Researcher: The target is an HPt domain-containing protein from Paracoccaceae: MNDLSPRGAVLADHPLAPAERLFRKLAGERLDILSTAWVRLESGRQVPEALVEIRSVAHKIAGTAASLGHSALGWHATEVERLCDEGSGRQELQRALRPLISGLADLVED

The starting antibody Fv, with VH and VL each numbered sequentially, is: VH: QVQLVQSGAEVKKPGASVKVSCKAFGYTFTEYGMHWVRQAPGQGLEWVGWINPVGGKTNYAQKFQGRVTMTRDTSISTAYMELSRLRSDDTAVYYCARSLLPLTGFDIWGQGTMVTVSS VL: DIQMTQSPSSVSASVGDRVTIACRASESVGALVNWYQQRPGKAPQLLIYAADILKSGVPSRFSGSGSGTDFTLTINSLQPEDFATYYCQQNRVRSSTFGGGTKLEIK

Co-folded model of the target and the binder:
């Protein structure tokens, strides 16, 4: 892989620049989805739906983040997906979600 | 106890800058986002901006873009807001408030810092 | 920018009354709306988050509802300590907007 910057900037002429820009644009939507899911976990309402959404978002980030210069975010997403697949408890899942959500918050575009 | 303690009141002239501090106690500073909200006398609440204390990323309300800078020092669990080129309509109480990461409301607020801008 | 339009701007009511305060977002915000109470000279205090979840310690006479663009705060059986100003807020992780406020006054 090429001149990908570790803090989420891909050089403008890099072949992955369009994909990295899309990844950043999707960060806000993904945060909204995780926000709703977190509240569902906290309240005990629609928990199965929340788990499906959390796993889906985590899977997509885990599959793409590292190659787009977001390796730490990818690692956090992989951990969240693993916990979903293992059927882990709410508190452990929420602990793993915190760094994923914080990292996505850093990427949200204006 | 969980609390946010802000620096004291400031009196400034138009054109000056002010830097307000907000020190966090009783919780892990980097686990919560920090917001700044102001309230002019007799007026409503106005969001100024946000900082993620982990990486220091910020986002500011459009009205303040170019005049506000938010920073933090994680070693002393303190957030800062600096507002430059002050004018009389910047006179307000400035609050810091933490967000319940990841996405609940502002559950803890500082006591507020009065900033008065007058000739 | 998402605008939050709050109504009414003030309401006069008696102890024991039921009061409903409305808030409308200029575009959909899902359920990411919070409600705050502010007493004179004090910082705001969180009452409700995520549209309808009461913060721990908030009396059950407060309730919230709504999703998308239309939200309400309801206070059943007003108490003397409820006379204050109330604000709705849309709150996305990196961005927020408050409503203009509703001053609740004793009749």
């Amino acid at each position: 892989m090429n001149d990908l910057s570790p803090r989420g900037a891909v050089l403008a002429d890099h072949p992955l620049a369009p994909a990295e820009r899309l990844f950043r644009k999707l960060a806000g939507e993904r945060l909204d989805i995780l926000s709703t899911a977190w509240v569902r976990l906290e309240s005990g309402r629609q928990v199965p739906e929340a788990l499906v959404e959390i796993r889906s978002v985590a899977h997509k980030i885990a599959g793409t983040a590292a190659s787009l210069g977001h390796s730490a975010l990818g690692w956090h997403a992989t951990e969240v997906e693993r916990l979903c697949d293992e059927g882990s408890g709410r508190q452990e899942l929420q602990r793993a979600l915190r760094p994923l959500i914080s990292g996505l918050a850093d990427l949200v575009e204006d | 106890q969980v609390q946010l303690v802000q620096s004291g009141a400031e009196v400034k002239k138009p054109g000056a800058s002010v830097k307000v501090s907000c020190k966090a106690f009783g919780y892990t500073f980097t686990e919560y986002g920090m917001h700044w909200v102001r309230q002019a006398p007799g007026q409503g609440l106005e969001w100024v901006g946000w900082i993620n204390p982990v990486g220091g990323k910020t986002n500011y309300a459009q009205k303040f873009q170019g005049r506000v800078t938010m920073t933090r020092d994680t070693s002393i669990s303190t957030a800062y807001m600096e507002l430059s080129r002050l004018r009389s309509d910047d006179t307000a109480v400035y609050y810091c408030a933490r967000s319940l990461l990841p996405l609940t409301g502002f559950d803890i607020w500082g006591q507020g810092t009065m900033v008065t801008v007058s000739s | 920018d998402i605008q939050m339009t709050q109504s009414p701007s003030s309401v006069s009511a008696s102890v024991g009354d039921r009061v409903t305060i409305a808030c409308r977002a200029s575009e959909s915000v899902g359920a990411l709306v919070n409600w705050y109470q502010q007493r004179p000279g004090k910082a705001p205090q969180l009452l409700i988050y995520a549209a309808d979840i009461l913060k721990s310690g908030v009396p059950s006479r407060f309730s919230g509802s709504g999703s998308g663009t239309d939200f309400t705060l309801t206070i059943n059986s007003l108490q003397p300590e409820d006379f204050a100003t109330y604000y709705c807020q849309q709150n996305r992780v990196r961005s927020s907007t408050f409503g203009g406020g509703t001053k609740l006054e004793i009749k």

Modeller: All structures and binding effects here are computed predictions, not experimental measurements.

Researcher: What does VL I53V, in CDR-L2, do?

Modeller: Predicted binding is essentially unchanged, so the starting design remains the incumbent. Isoleucine rests against target V39, whereas the shorter valine only grazes target V39 and R45. That bit of packing appears to contribute little.

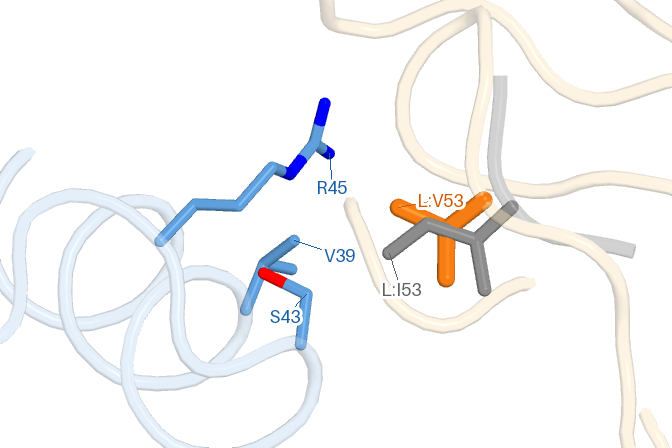
VL I53V is shown with target V39, S43 and R45, with the old side chain gray, the new one orange and target residues blue. Dashes in these pictures mark polar contacts in a single prediction; the text goes by what most predictions agree on, which may be fewer bonds.

Researcher: And VL R94F, in CDR-L3?

Modeller: Predicted affinity falls sharply, and arginine stays. It lies against target V108 and hydrogen-bonds to that residue's backbone. A phenylalanine side chain cannot make this bond, which may explain the loss, but its placement is too uncertain to say what it does instead.

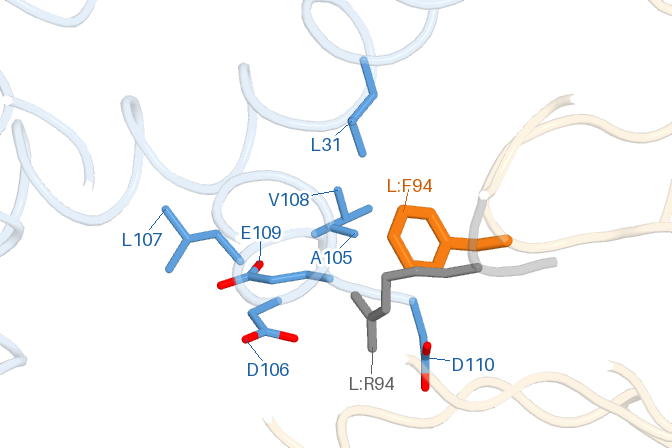
VL R94F is shown with target L31 and the stretch from A105 to D110.

Researcher: What happens with VH G55E, in CDR-H2?

Modeller: It is predicted to destabilize the complex greatly and is not kept. Glycine just brushes target D106, and the glutamate cannot be placed reliably. A larger, negative side chain might crowd or repel that aspartate, or the loop may need glycine's backbone flexibility.

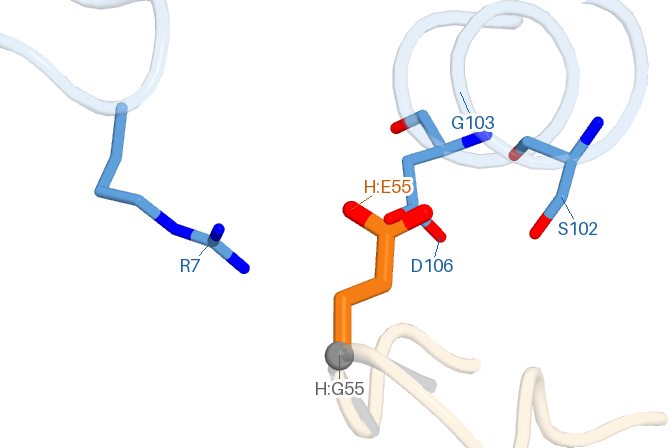
VH G55E is overlaid on the earlier design's pose, with target R7, S102, G103 and D106.

Researcher: How does VL R92N, in CDR-L3, compare?

Modeller: Computed binding holds about level, and the incumbent stands. Arginine forms a salt bridge with target D32, while asparagine makes no lasting contact. The bridge seems dispensable, perhaps because pairing the charges barely repays the cost of taking them out of water.

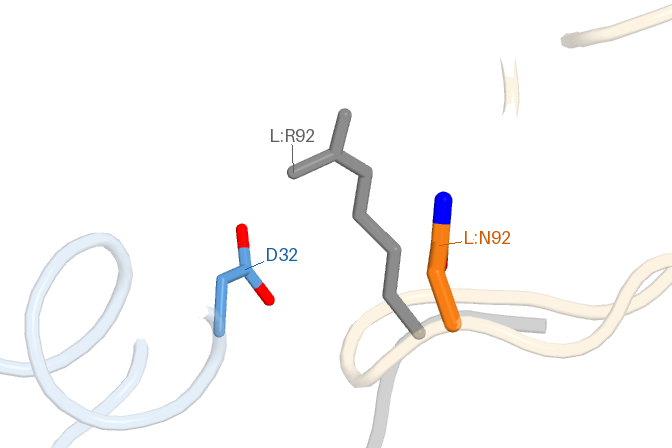
VL R92N appears beside target D32.

Researcher: What about VH G105D, in CDR-H3?

Modeller: Predicted affinity hardly moves, so glycine is retained. Neither residue engages the target consistently, which suggests that the added charge has little to attract or repel there.

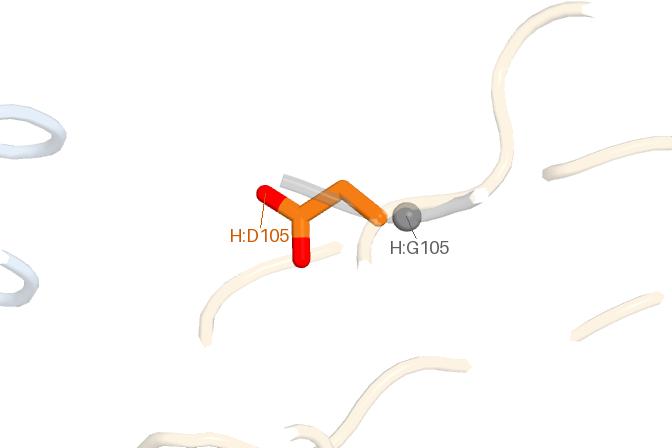
VH G105D is shown with no target residue near enough to draw.

Researcher: What does VH G33F do in CDR-H1?

Modeller: Predicted binding is improved, and this design becomes the incumbent. Glycine has no persistent target contact, but the phenyl ring settles against target S102 and A105, probably filling empty space along that helix. Elsewhere, VL Y49 gains a hydrogen bond to target E42, and VL R92 loses its salt bridge with target D32.

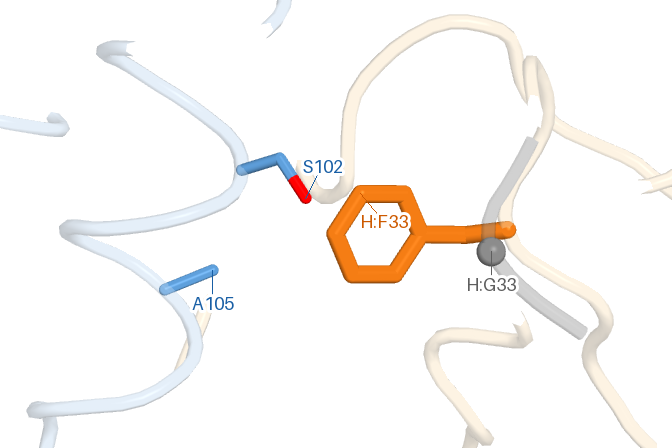
VH G33F is drawn with target S102 and A105.

Researcher: With that carried forward, how does VH K57L in CDR-H2 fare?

Modeller: Computed binding goes down steeply, so lysine stays. Both side chains lie against target D106. Leucine also reaches target R7, and VH N52 gains packing with target D106, so the contacts alone do not explain the drop. One possibility is that lysine's positive charge matters beside the acidic aspartate.

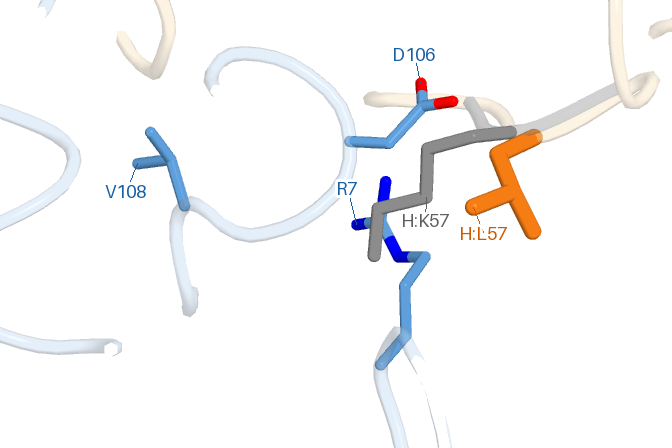
VH K57L is shown among target R7, D106 and V108.

Researcher: And VH L100W, in CDR-H3?

Modeller: Predicted binding is about the same, and the incumbent keeps leucine. Leucine already meets target W38 and R98. Tryptophan preserves both contacts and adds target Q94, while VH L101 picks up target S35. Touching more of the target apparently brings no net benefit here.

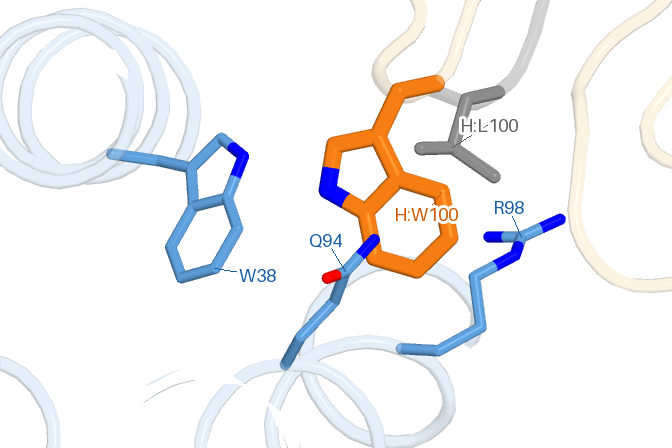
VH L100W appears with target W38, Q94 and R98.

Researcher: What comes of the framework change VL Y49R?

Modeller: There is no real shift in predicted affinity, so tyrosine remains. Its packing and hydrogen bond with target E42 give way to a salt bridge from arginine to the same residue. The two arrangements may be worth about the same, or neither may matter much.

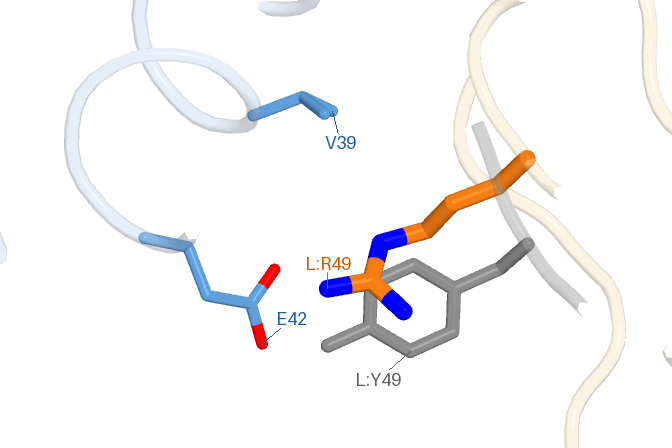
VL Y49R is drawn beside target V39 and E42.

Researcher: How about VH L103S, in CDR-H3?

Modeller: Predicted affinity rises, making this design the incumbent. Leucine presses against target D32 and S35, whereas serine hydrogen-bonds to D32. A small hydroxyl side chain plausibly suits that carboxylate better than a hydrocarbon does. New packing elsewhere may also help: VH W50 with target V108, VH L101 with target S35, and VL L32 with target D32. The hydrogen bond from VL Y49 to target E42 is lost.

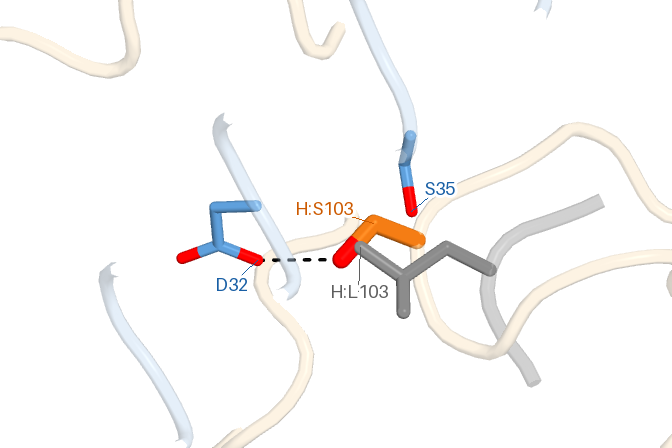
VH L103S is shown with target D32 and S35.

Researcher: On that background, what does VL Y49I do?

Modeller: It leaves computed binding much as it is and is not adopted. Tyrosine now sits against target V39, and isoleucine does likewise. VH E31 gains contact with target R98, while VL A50 loses contact with target V39. This framework position seems to accept quite different side chains.

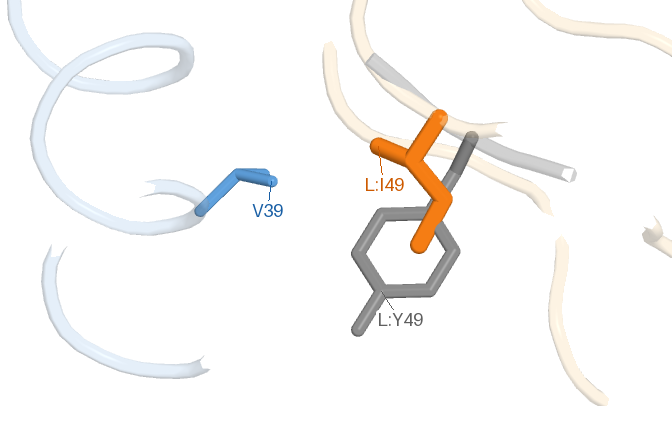
VL Y49I appears next to target V39.

Researcher: What about VH L101T, in CDR-H3?

Modeller: This change is predicted to stabilize the complex greatly, and the design takes over as incumbent. Leucine fits against target S35, W38 and I101. Threonine keeps those contacts and adds a hydrogen bond to S35, so its methyl and hydroxyl groups seem to match a partly nonpolar, partly polar patch. Packing also appears between VH E31 and target R98, VH P102 and target L31, and VH S103 and target D32, while VL A50 parts from target V39.

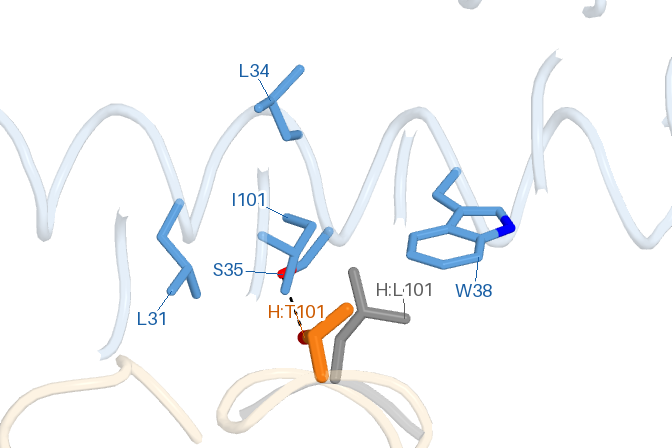
VH L101T is shown with target L31, L34, S35, W38 and I101.

Researcher: How does VH V54D, in CDR-H2, compare with that design?

Modeller: Predicted binding is effectively unchanged, and valine stays. Either residue only skims target S102. VH N52 loses its hydrogen bond to the backbone of target S102, with no evident net cost.

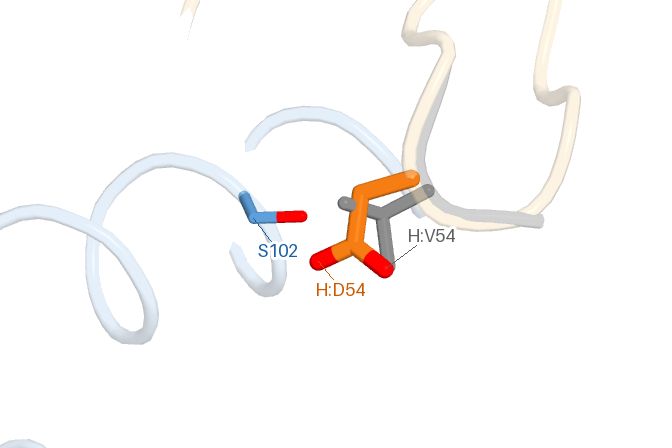
VH V54D is drawn near target S102.

Researcher: And VH V54Q at the same position?

Modeller: Computed binding again stays level, leaving the incumbent in place. Glutamine makes the same glancing contact with target S102 as valine, and the VH N52 bond to that backbone again disappears. Since nonpolar, acidic and neutral polar residues fare alike, this side chain probably contributes little.

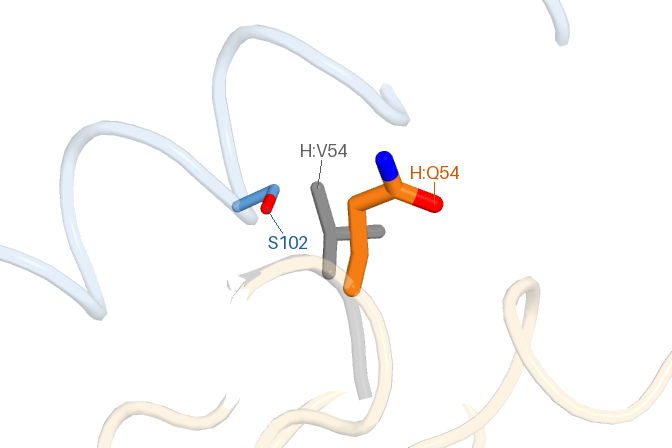
VH V54Q appears alongside target S102.

Researcher: What happens with VH F33L, in CDR-H1?

Modeller: Predicted binding is greatly reduced, so phenylalanine is kept. In the incumbent its ring covers target I101 and A105, but leucine scarcely reaches A105. VH S103 loses its packing with target D32, VH T104 loses target V39, and VL D52 loses a backbone hydrogen bond with target R45, although VL A50 regains target V39. Taken with the glycine design, this suggests that the site needs the ring's reach and broad face, and that being hydrophobic is not enough.

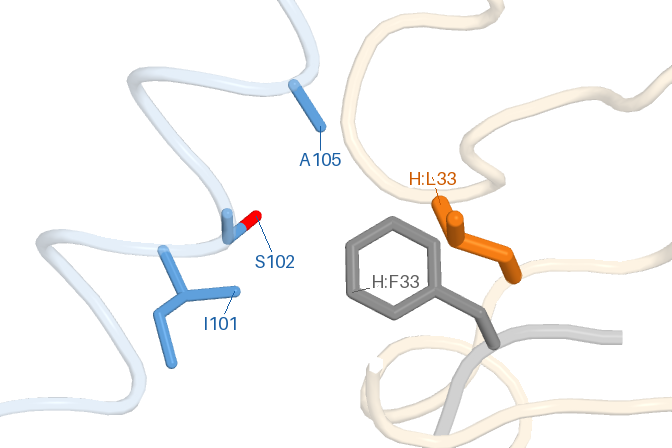
VH F33L is shown with target I101, S102 and A105.

Researcher: What does VH E31W do in the same loop?

Modeller: Predicted affinity is about the same, and glutamate remains. It engages target R98 through a salt bridge, a backbone hydrogen bond and packing. Tryptophan keeps only the packing, and VL I53 loses contact with target R45. An indole ring against arginine may make up for the missing polar interactions.

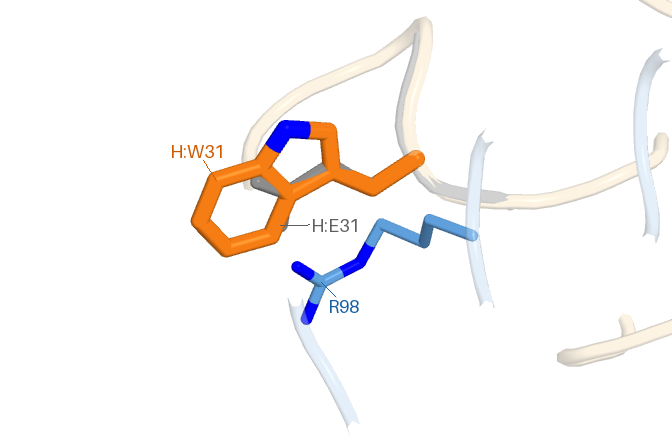
VH E31W is drawn beside target R98.

Researcher: How does VL N91D, in CDR-L3, fare?

Modeller: Computed binding goes down, so asparagine stays. Both residues make only marginal contact with target D32, but aspartate brings a like charge near it, and repulsion is a reasonable inference. Packing is also lost between VH T101 and target W38, and between VL I53 and target R45.

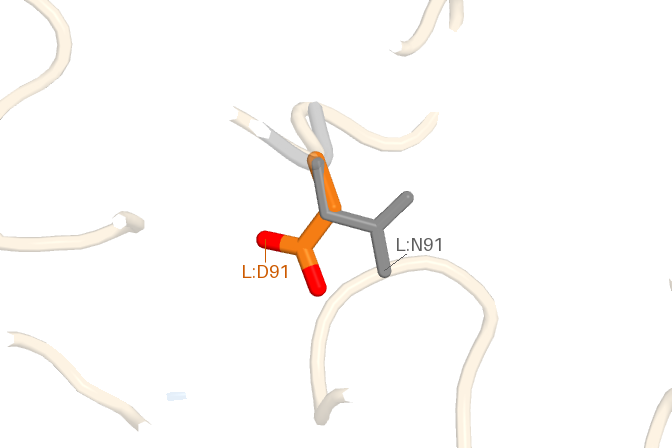
VL N91D is shown with no target residue close enough to include.

Researcher: And VH T101V, in CDR-H3?

Modeller: Predicted affinity falls, and threonine is retained. Valine has nearly the same shape and still meets target S35 and I101, but it loses the hydrogen bond to S35 and the contact with target W38. VH S103 also loses packing with target D32, as does VL I53 with target R40. With both leucine and valine trailing threonine, the hydroxyl probably matters beyond the smaller size.

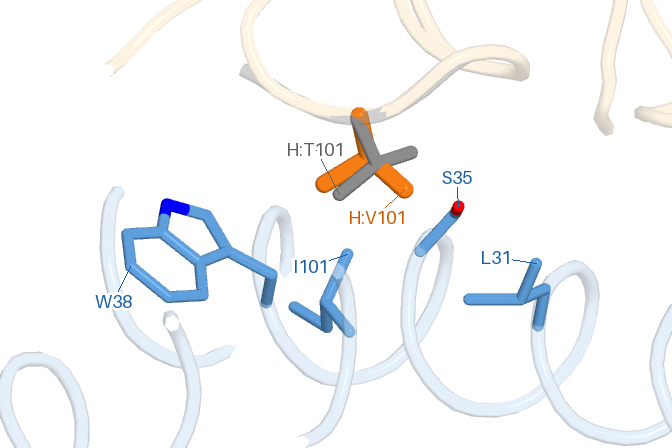
VH T101V appears with target L31, S35, W38 and I101.

Researcher: Which design comes out best overall?

Modeller: The incumbent carrying VH G33F, L101T and L103S. Its predicted binding is greatly improved over the start, and its interface is modelled with confidence. Its sequence is: VH: QVQLVQSGAEVKKPGASVKVSCKAFGYTFTEYFMHWVRQAPGQGLEWVGWINPVGGKTNYAQKFQGRVTMTRDTSISTAYMELSRLRSDDTAVYYCARSLTPSTGFDIWGQGTMVTVSS VL: DIQMTQSPSSVSASVGDRVTIACRASESVGALVNWYQQRPGKAPQLLIYAADILKSGVPSRFSGSGSGTDFTLTINSLQPEDFATYYCQQNRVRSSTFGGGTKLEIK

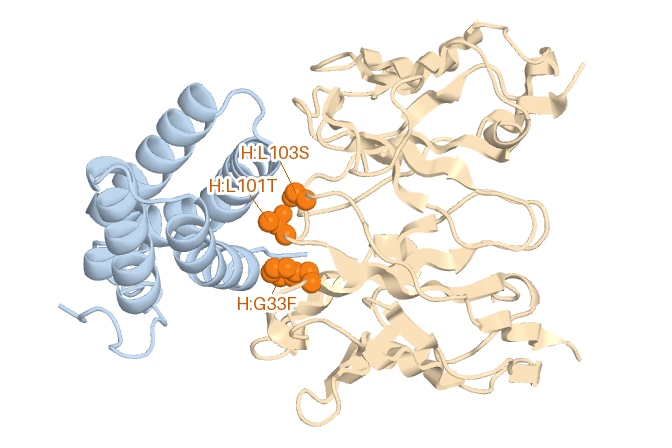
The whole final complex is shown with the target pale blue, the binder pale orange and the side chains that differ from the start as orange spheres.

Researcher: What does this target want from a binder?

Modeller: The predictions favor an aromatic ring at VH 33, with phenylalanine covering target I101 and A105. They also favor small hydroxyl side chains in CDR-H3: threonine at VH 101, bonding to target S35 while packing against target W38 and I101, and serine at VH 103, bonding to target D32. VH K57 near target D106 and VL R94 are worth keeping long and positively charged. In the best design they hydrogen-bond to the target backbone at V108 and E109, respectively.

Other contacts surround these, including VH N52 with target S102 and D106, VL D52 with target R45, and VL V93 with target G28, L31, D32 and V108, though no change tests them directly. VH 31, 54, 100 and 105 and VL 49, 53 and 92 tolerate the replacements tried without a predicted gain.

The predictions argue against acidic residues at VH 55 and VL 91, near target D106 and D32, and against hydrophobic replacements for VH K57 or VL R94. They also disfavor shrinking VH F33 or putting purely nonpolar side chains at VH 101 and 103, where the target offers hydrogen-bond partners.